# Stepwise changes to a minibinder against a hemerythrin-like domain-containing protein

The target is a hemerythrin-like domain-containing protein from a Planctomycetota bacterium.

Target sequence: MKFINEIDLILHELSENNLNYEDKAFKSKFELLDDLFLKQFMGENLLLLNEMTADCMNHKMDHDVMSNRLIKFKREVGESHEKRVHIVSEIQSWLINHVENFHS

Starting binder: MKPLKDMSEKELKEKKKEVMEALVETDDSEEIRKYSLQLVRIMKRLGATKKDISIVKQFLKFNGHPEFIEDVEEVENEEN

The predicted pose of the binder on its target:
Amino acid sequence: MKFINEIDLILHELSENNLNYEDKAFKSKFELLDDLFLKQFMGENLLLLNEMTADCMNHKMDHDVMSNRLIKFKREVGESHEKRVHIVSEIQSWLINHVENFHS
Amino acid sequence: MKPLKDMSEKELKEKKKEVMEALVETDDSEEIRKYSLQLVRIMKRLGATKKDISIVKQFLKFNGHPEFIEDVEEVENEEN
């Protein structure tokens, strides 16, 4: 998982500093997070081409779920600080479950 | 590397995995181009669909190398 440590670090920073970040700074960090997730997903999806199990299909589908959610989240993080908190928490919960389900 | 035409299906699958692993780990643009084209050639010999090859193109797009997508498409359209 090439980018997972950077993703965890950025999520931690966003979680600890969500109220202290100016909107521009928060959005910049969120764009980096989005870019790292997509890079991670495309690398994993490439490696999954070697297998045709139901688990591999579910793994790729879970990437698609978060990719689509990230498109929506990018618009919403500028709407309120409350939404920033909920979005970061939702991403952290998704990541814990994703790693547990597909990377353990 | 021995020519792809001389590889068995088992050898092609093993080489495909090796090239994929190298491709996802490298940060070098020259290696990204080389491995992605090599991967597509192997995938074509194994009967990969356009959907499968599009995953290589998506990898290139999101890893900052959309300029190599045309090279992949040229290989995709090559006559064997």

None of these binders has been made or assayed; all structures and effects on binding are predictions.

## 1. M20T

M20T ranks higher than the starting binder and becomes the working design. In binder helix 1, methionine lies against target L46 and L49, whereas the shorter threonine meets L46 and L47. Binder K16 now reaches L49, while binder L39 loses contact with L46. The smaller residue may let helix 1 settle better against these target leucines.

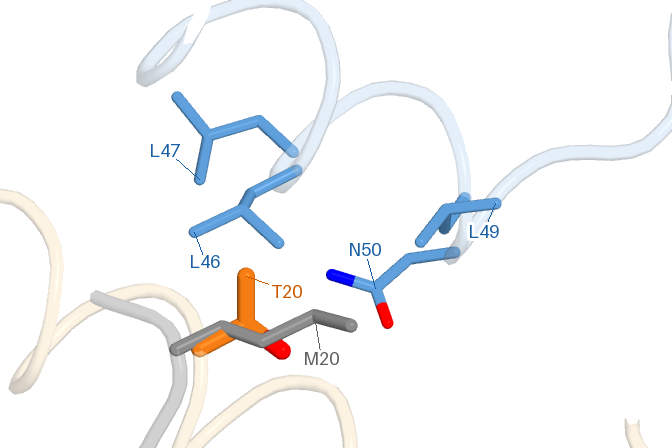
M20T beside target L46, L47, L49 and N50, with the old side chain gray, the new one orange and target residues blue. Each close-up shows one of several predicted models, with close polar atoms joined by dashes; only those that persist from model to model count as bonds in the text.

## 2. V24L

V24L is predicted to impair binding severely. Valine, in helix 1, contacts target G43, L46 and L47 and forms a backbone hydrogen bond to target K2. Leucine loses that bond and the L46 contact, and binder L23 also leaves L46. The larger side chain probably crowds the site.

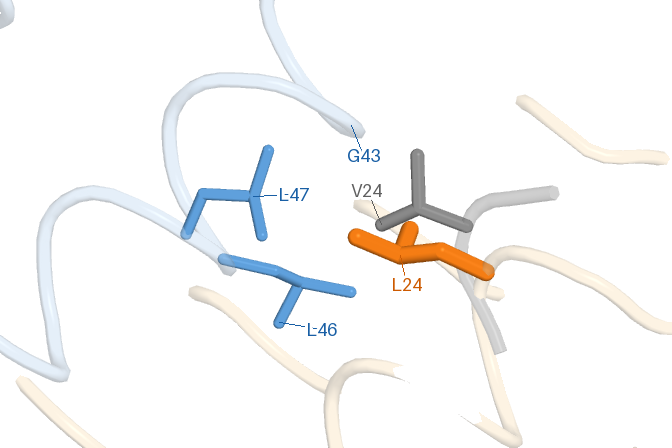
V24L with target G43, L46 and L47.

## 3. F59N

For F59N, the predicted effect is strongly negative. The phenylalanine in helix 3 covers target M42, G43 and L46; asparagine no longer reaches G43. Glycine has no side chain and leaves a hollow on the target helix, which a flat ring likely fills better than a small polar amide.

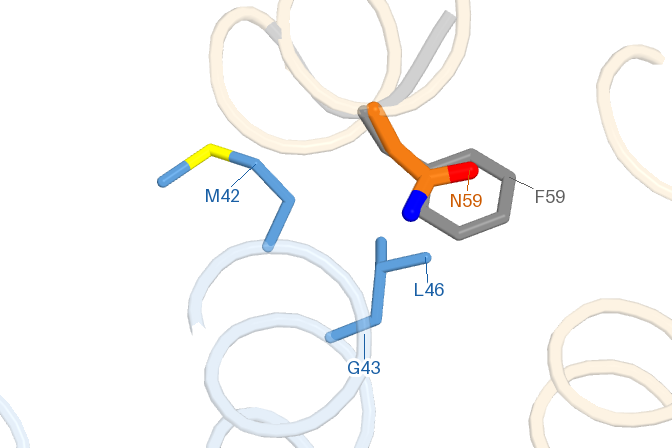
F59N with target M42, G43 and L46.

## 4. K16Q+L39V+F59L

K16Q+L39V+F59L ranks far lower than the working design. Lysine 16 contacts target L49 and hydrogen-bonds to its backbone, while glutamine bonds to target N50 instead. V39, in helix 2, gives up a marginal contact with target L46, and L59 only grazes the patch that phenylalanine covers. Hydrophobic contact thins overall, but this step cannot separate the changes.

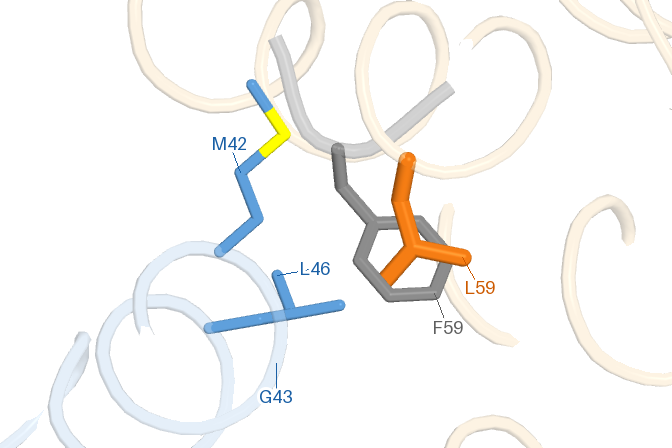
F59L with target M42, G43 and L46.

## 5. L23R

L23R is predicted to weaken binding greatly. Leucine, in helix 1, rests against target L46, but the arginine variant yields no reliable binding arrangement, so its contacts cannot be read. A long, positively charged side chain may be hard to accommodate beside this nonpolar surface.

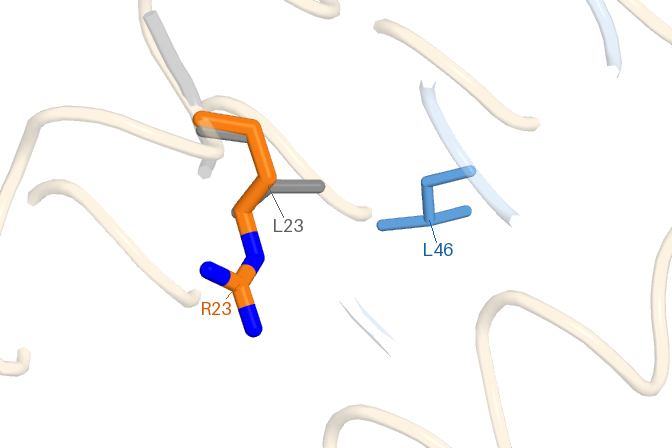
L23R near target L46, with the variant superimposed on the earlier design's pose.

## 6. E21I+Q58N+F62Q

The predicted effect of E21I+Q58N+F62Q is large and negative. Binder positions 21 and 58 remain peripheral. In helix 3, Q62 keeps phenylalanine's contacts with target L38 and M42, adds K39 and hydrogen-bonds to target D35. However, binder K16 and D52 no longer nestle against L49, and L23 leaves L46. These losses may outweigh the new bond, though no single change can be blamed.

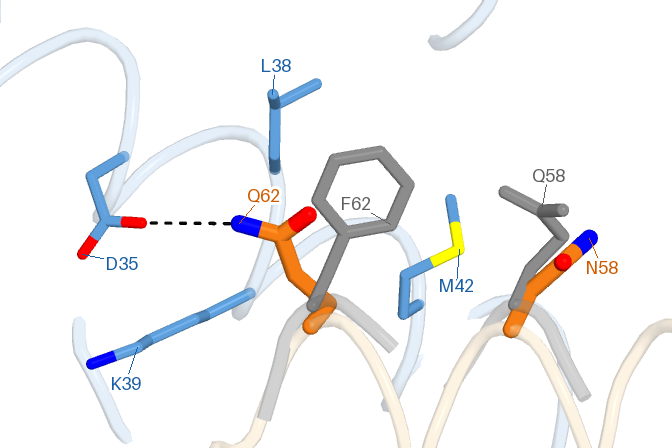
F62Q and Q58N with target D35, L38, K39 and M42.

## 7. L23W+M43I+Q58V

L23W+M43I+Q58V ranks much lower. W23 still meets target L46, I43 in helix 2 exchanges a faint L49 contact for L46, and V58 stays marginal. The binder shifts on the target, gaining some contacts but losing the hydrogen bonds from K16 to the L49 backbone and from V24 to K2. Tryptophan's bulk is a plausible cause, but it is not isolated here.

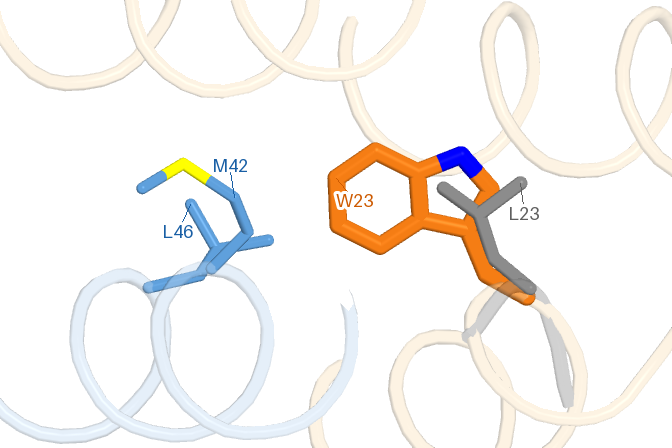
L23W with target M42 and L46, with the old binder superimposed on the new pose.

## 8. F59M

With F59M, predicted binding is sharply impaired. Methionine reaches target M42 and L46 but, like asparagine, misses G43. Binder K16 and L23 also lose their side-chain packing with L49 and L46, respectively. Hydrophobicity alone appears insufficient without the ring's broad shape.

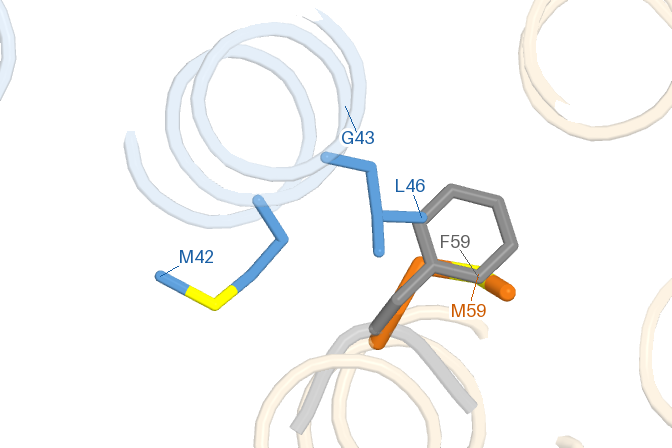
F59M with target M42, G43 and L46.

## 9. F62N

F62N ranks lower. Asparagine still contacts target L38 and M42, while binder D52 loses L49. A small amide presumably covers these nonpolar target side chains less well than an aromatic ring does.

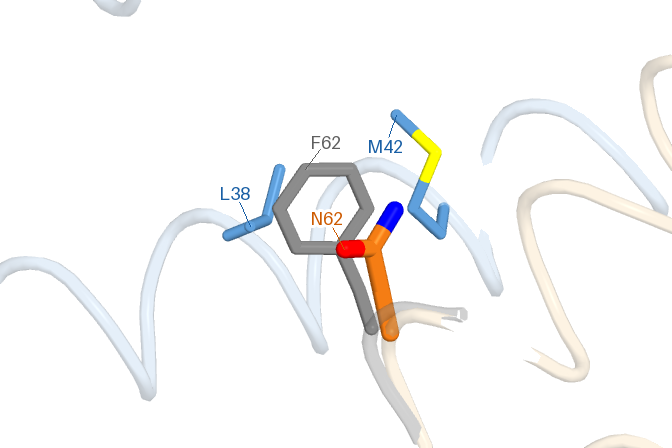
F62N with target L38 and M42.

## 10. F59L

On its own, F59L has a strongly negative predicted effect. Phenylalanine's fit over target M42, G43 and L46 gives way to a complex that cannot be modelled reliably. This change alone could therefore account for the decline in step 4, although its partners there may also contribute.

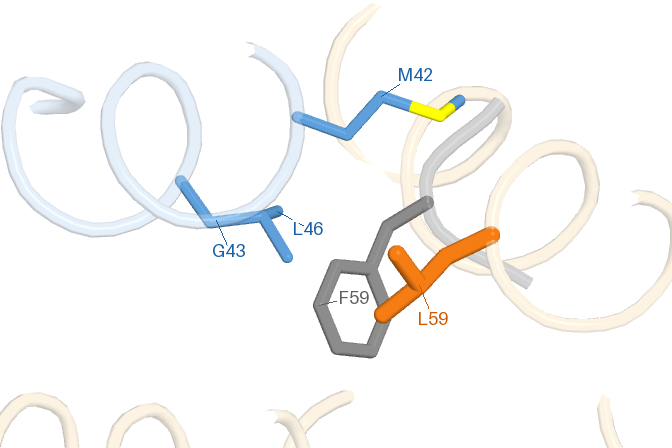
F59L as a single change, with target M42, G43 and L46.

## 11. L23M

L23M is predicted to improve binding and joins M20T in the working design. Methionine keeps the contact with target L46, and helix 2 engages more closely, with binder L39 against L46 and M43 against L49. A flexible, unbranched side chain may leave these neighbors room to approach.

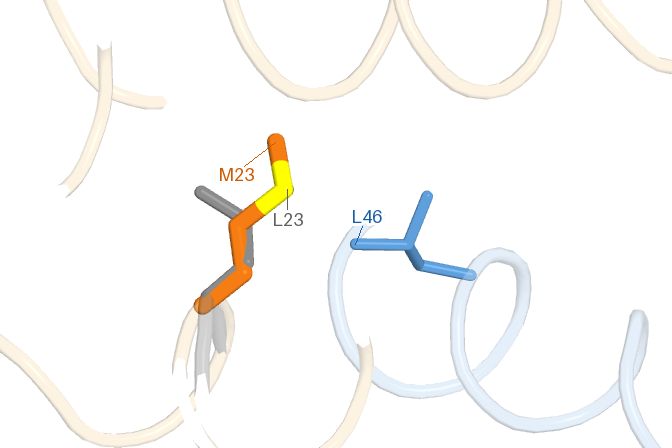
L23M with target L46.

## 12. K16Y

K16Y ranks far lower. Lysine's contact and hydrogen bond with target L49 are replaced by a bond to the L46 backbone and contacts with L46 and N50. Binder K13 and E21 gain contacts, but K17 loses N50, and both M23 and V24 lose L46. The ring seems to displace helix 1 from its better fit.

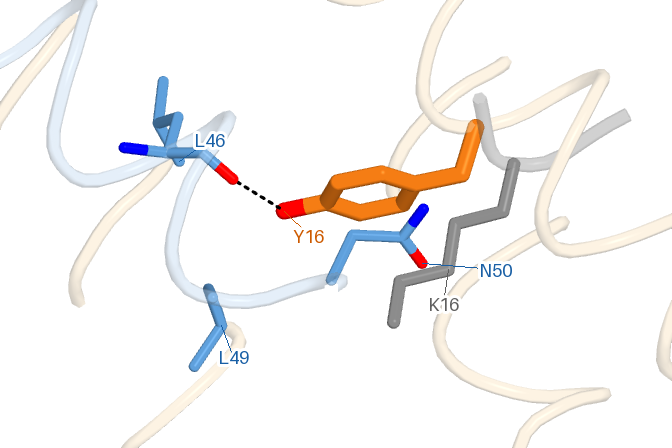
K16Y with target L46, L49 and N50.

## 13. F62Y

F62Y leaves predicted binding essentially unchanged and is not kept. Tyrosine lies against target L38 and M42 just as phenylalanine does. Together with F62N, this suggests that the ring matters and that an added hydroxyl is tolerated.

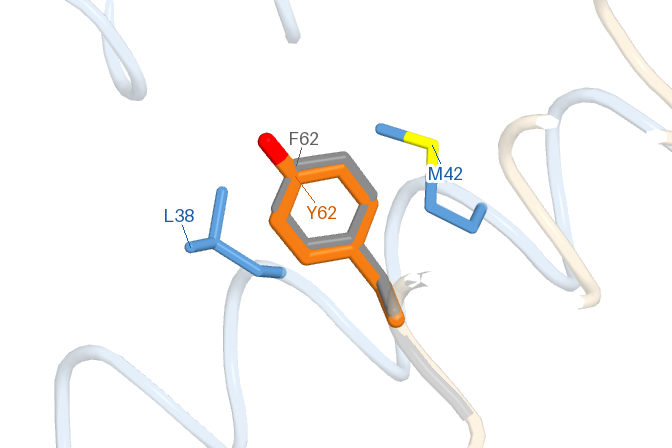
F62Y with target L38 and M42.

## 14. F59I

The predicted effect of F59I is severely negative. As with F59L alone, no dependable placement of the binder emerges. A branched aliphatic side chain apparently cannot reproduce the ring's coverage of target M42, G43 and L46.

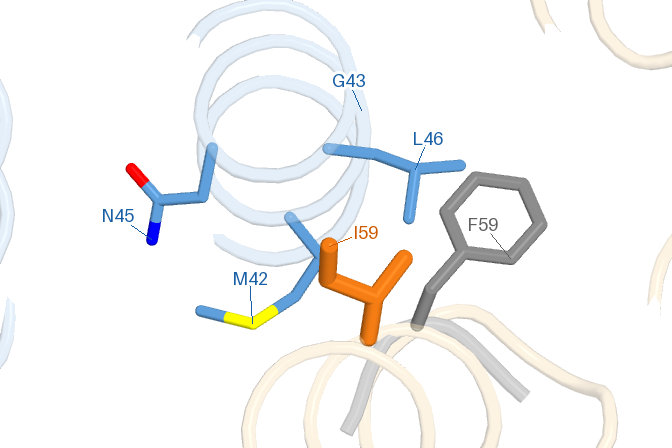
F59I near target M42, G43, N45 and L46, with the variant superimposed on the earlier design's pose.

## 15. R45Y+I55V+N63Y

R45Y+I55V+N63Y ranks higher, and all three changes enter the working design. Binder position 45, in helix 2, has no persistent target contact before or after. In helix 3, V55 retains isoleucine's contacts with target N45, L46 and L49. N63 only skims target K39 and M42, whereas Y63 lies against F3 and K39 and hydrogen-bonds to the K39 backbone. Binder T20 also trades its L47 contact for a hydrogen bond to N50. The added aromatic surface is a plausible source of the gain, but no variant tests N63Y alone.

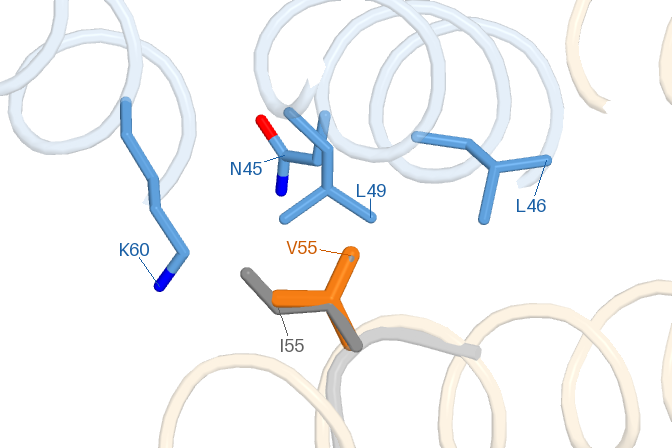
I55V with target N45, L46 and L49.

## 16. M23Q

M23Q ranks about level with the working design and is not adopted. Glutamine still contacts target L46, although binder T20 no longer does. Its similarity to methionine in size and flexibility suggests that shape matters more than strict hydrophobicity here.

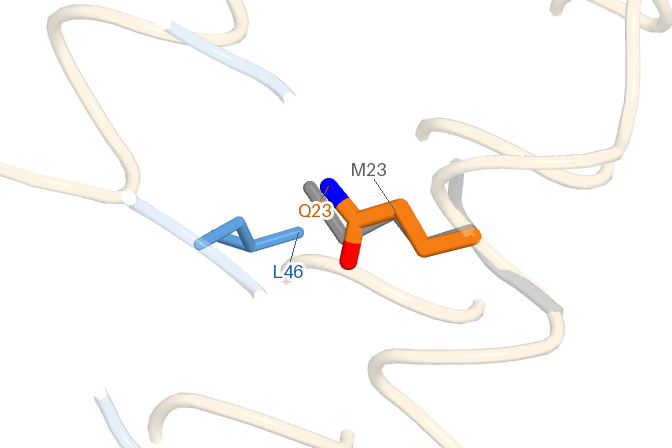
M23Q with target L46.

## 17. V24D

V24D has no clear predicted effect, and valine stays. Aspartate keeps the backbone hydrogen bond to target K2 and the L47 contact but loses G43 and L46. Binder Q58 gains target M42, while E25 loses its bond to K2, and L39 and V55 leave L46. The contacts do not explain why these losses cost so little.

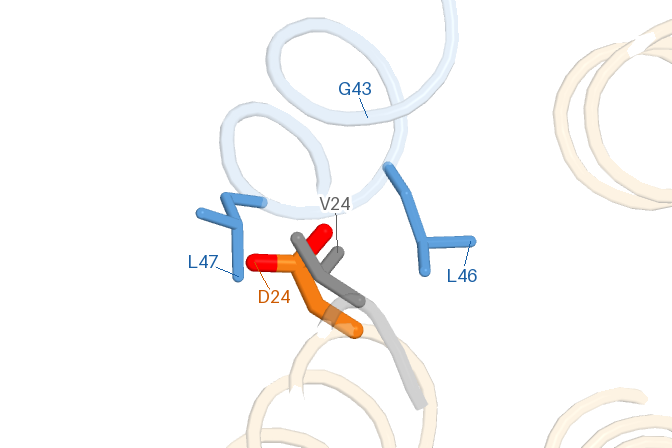
V24D with target G43, L46 and L47.

## The final design and what the target favors

The best design carries M20T+L23M+R45Y+I55V+N63Y. It ranks far higher than the starting binder, and its interface is predicted with confidence.

Final binder: MKPLKDMSEKELKEKKKEVTEAMVETDDSEEIRKYSLQLVRIMKYLGATKKDISVVKQFLKFYGHPEFIEDVEEVENEEN

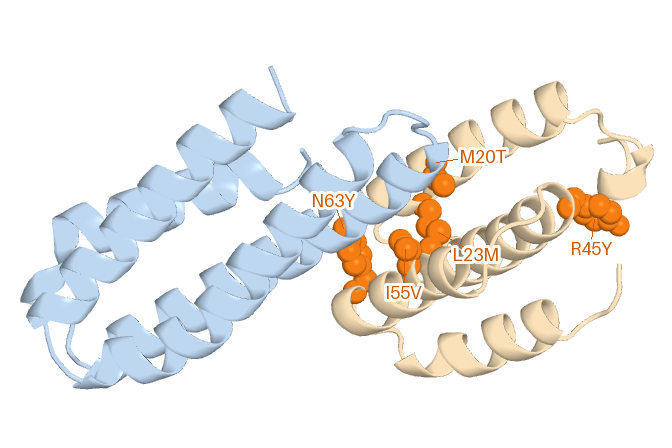
The final complex, with the target pale blue, the binder pale orange and side chains that differ from the start as orange spheres.

The predictions favor a binder that covers the target's helical surface from L38 to N50, centered on M42, G43, L46 and L49. Binder position 59 needs phenylalanine over G43, since asparagine, methionine, leucine and isoleucine all rank far lower. Position 62 favors phenylalanine or tyrosine against target L38 and M42. Y63, which extends the interface to target F3 and K39, and V55, beside N45, L46 and L49, are supported only as part of a combined change.

On helix 1, the predictions favor modest side chains: threonine at 20, flexible, uncharged methionine or glutamine at 23, and valine at 24, where aspartate is also tolerated. Binder K16 is best left to hydrogen-bond to the target L49 backbone. Target K2 is held by backbone hydrogen bonds involving binder V24 and E25 and by a salt bridge with D27, while L39 and M43 of helix 2 add contact with target L46 and L49.

The changes to avoid, according to the predictions, are loss of the ring at binder position 59 or 62, tyrosine at 16, leucine at 24, and arginine or possibly tryptophan at 23.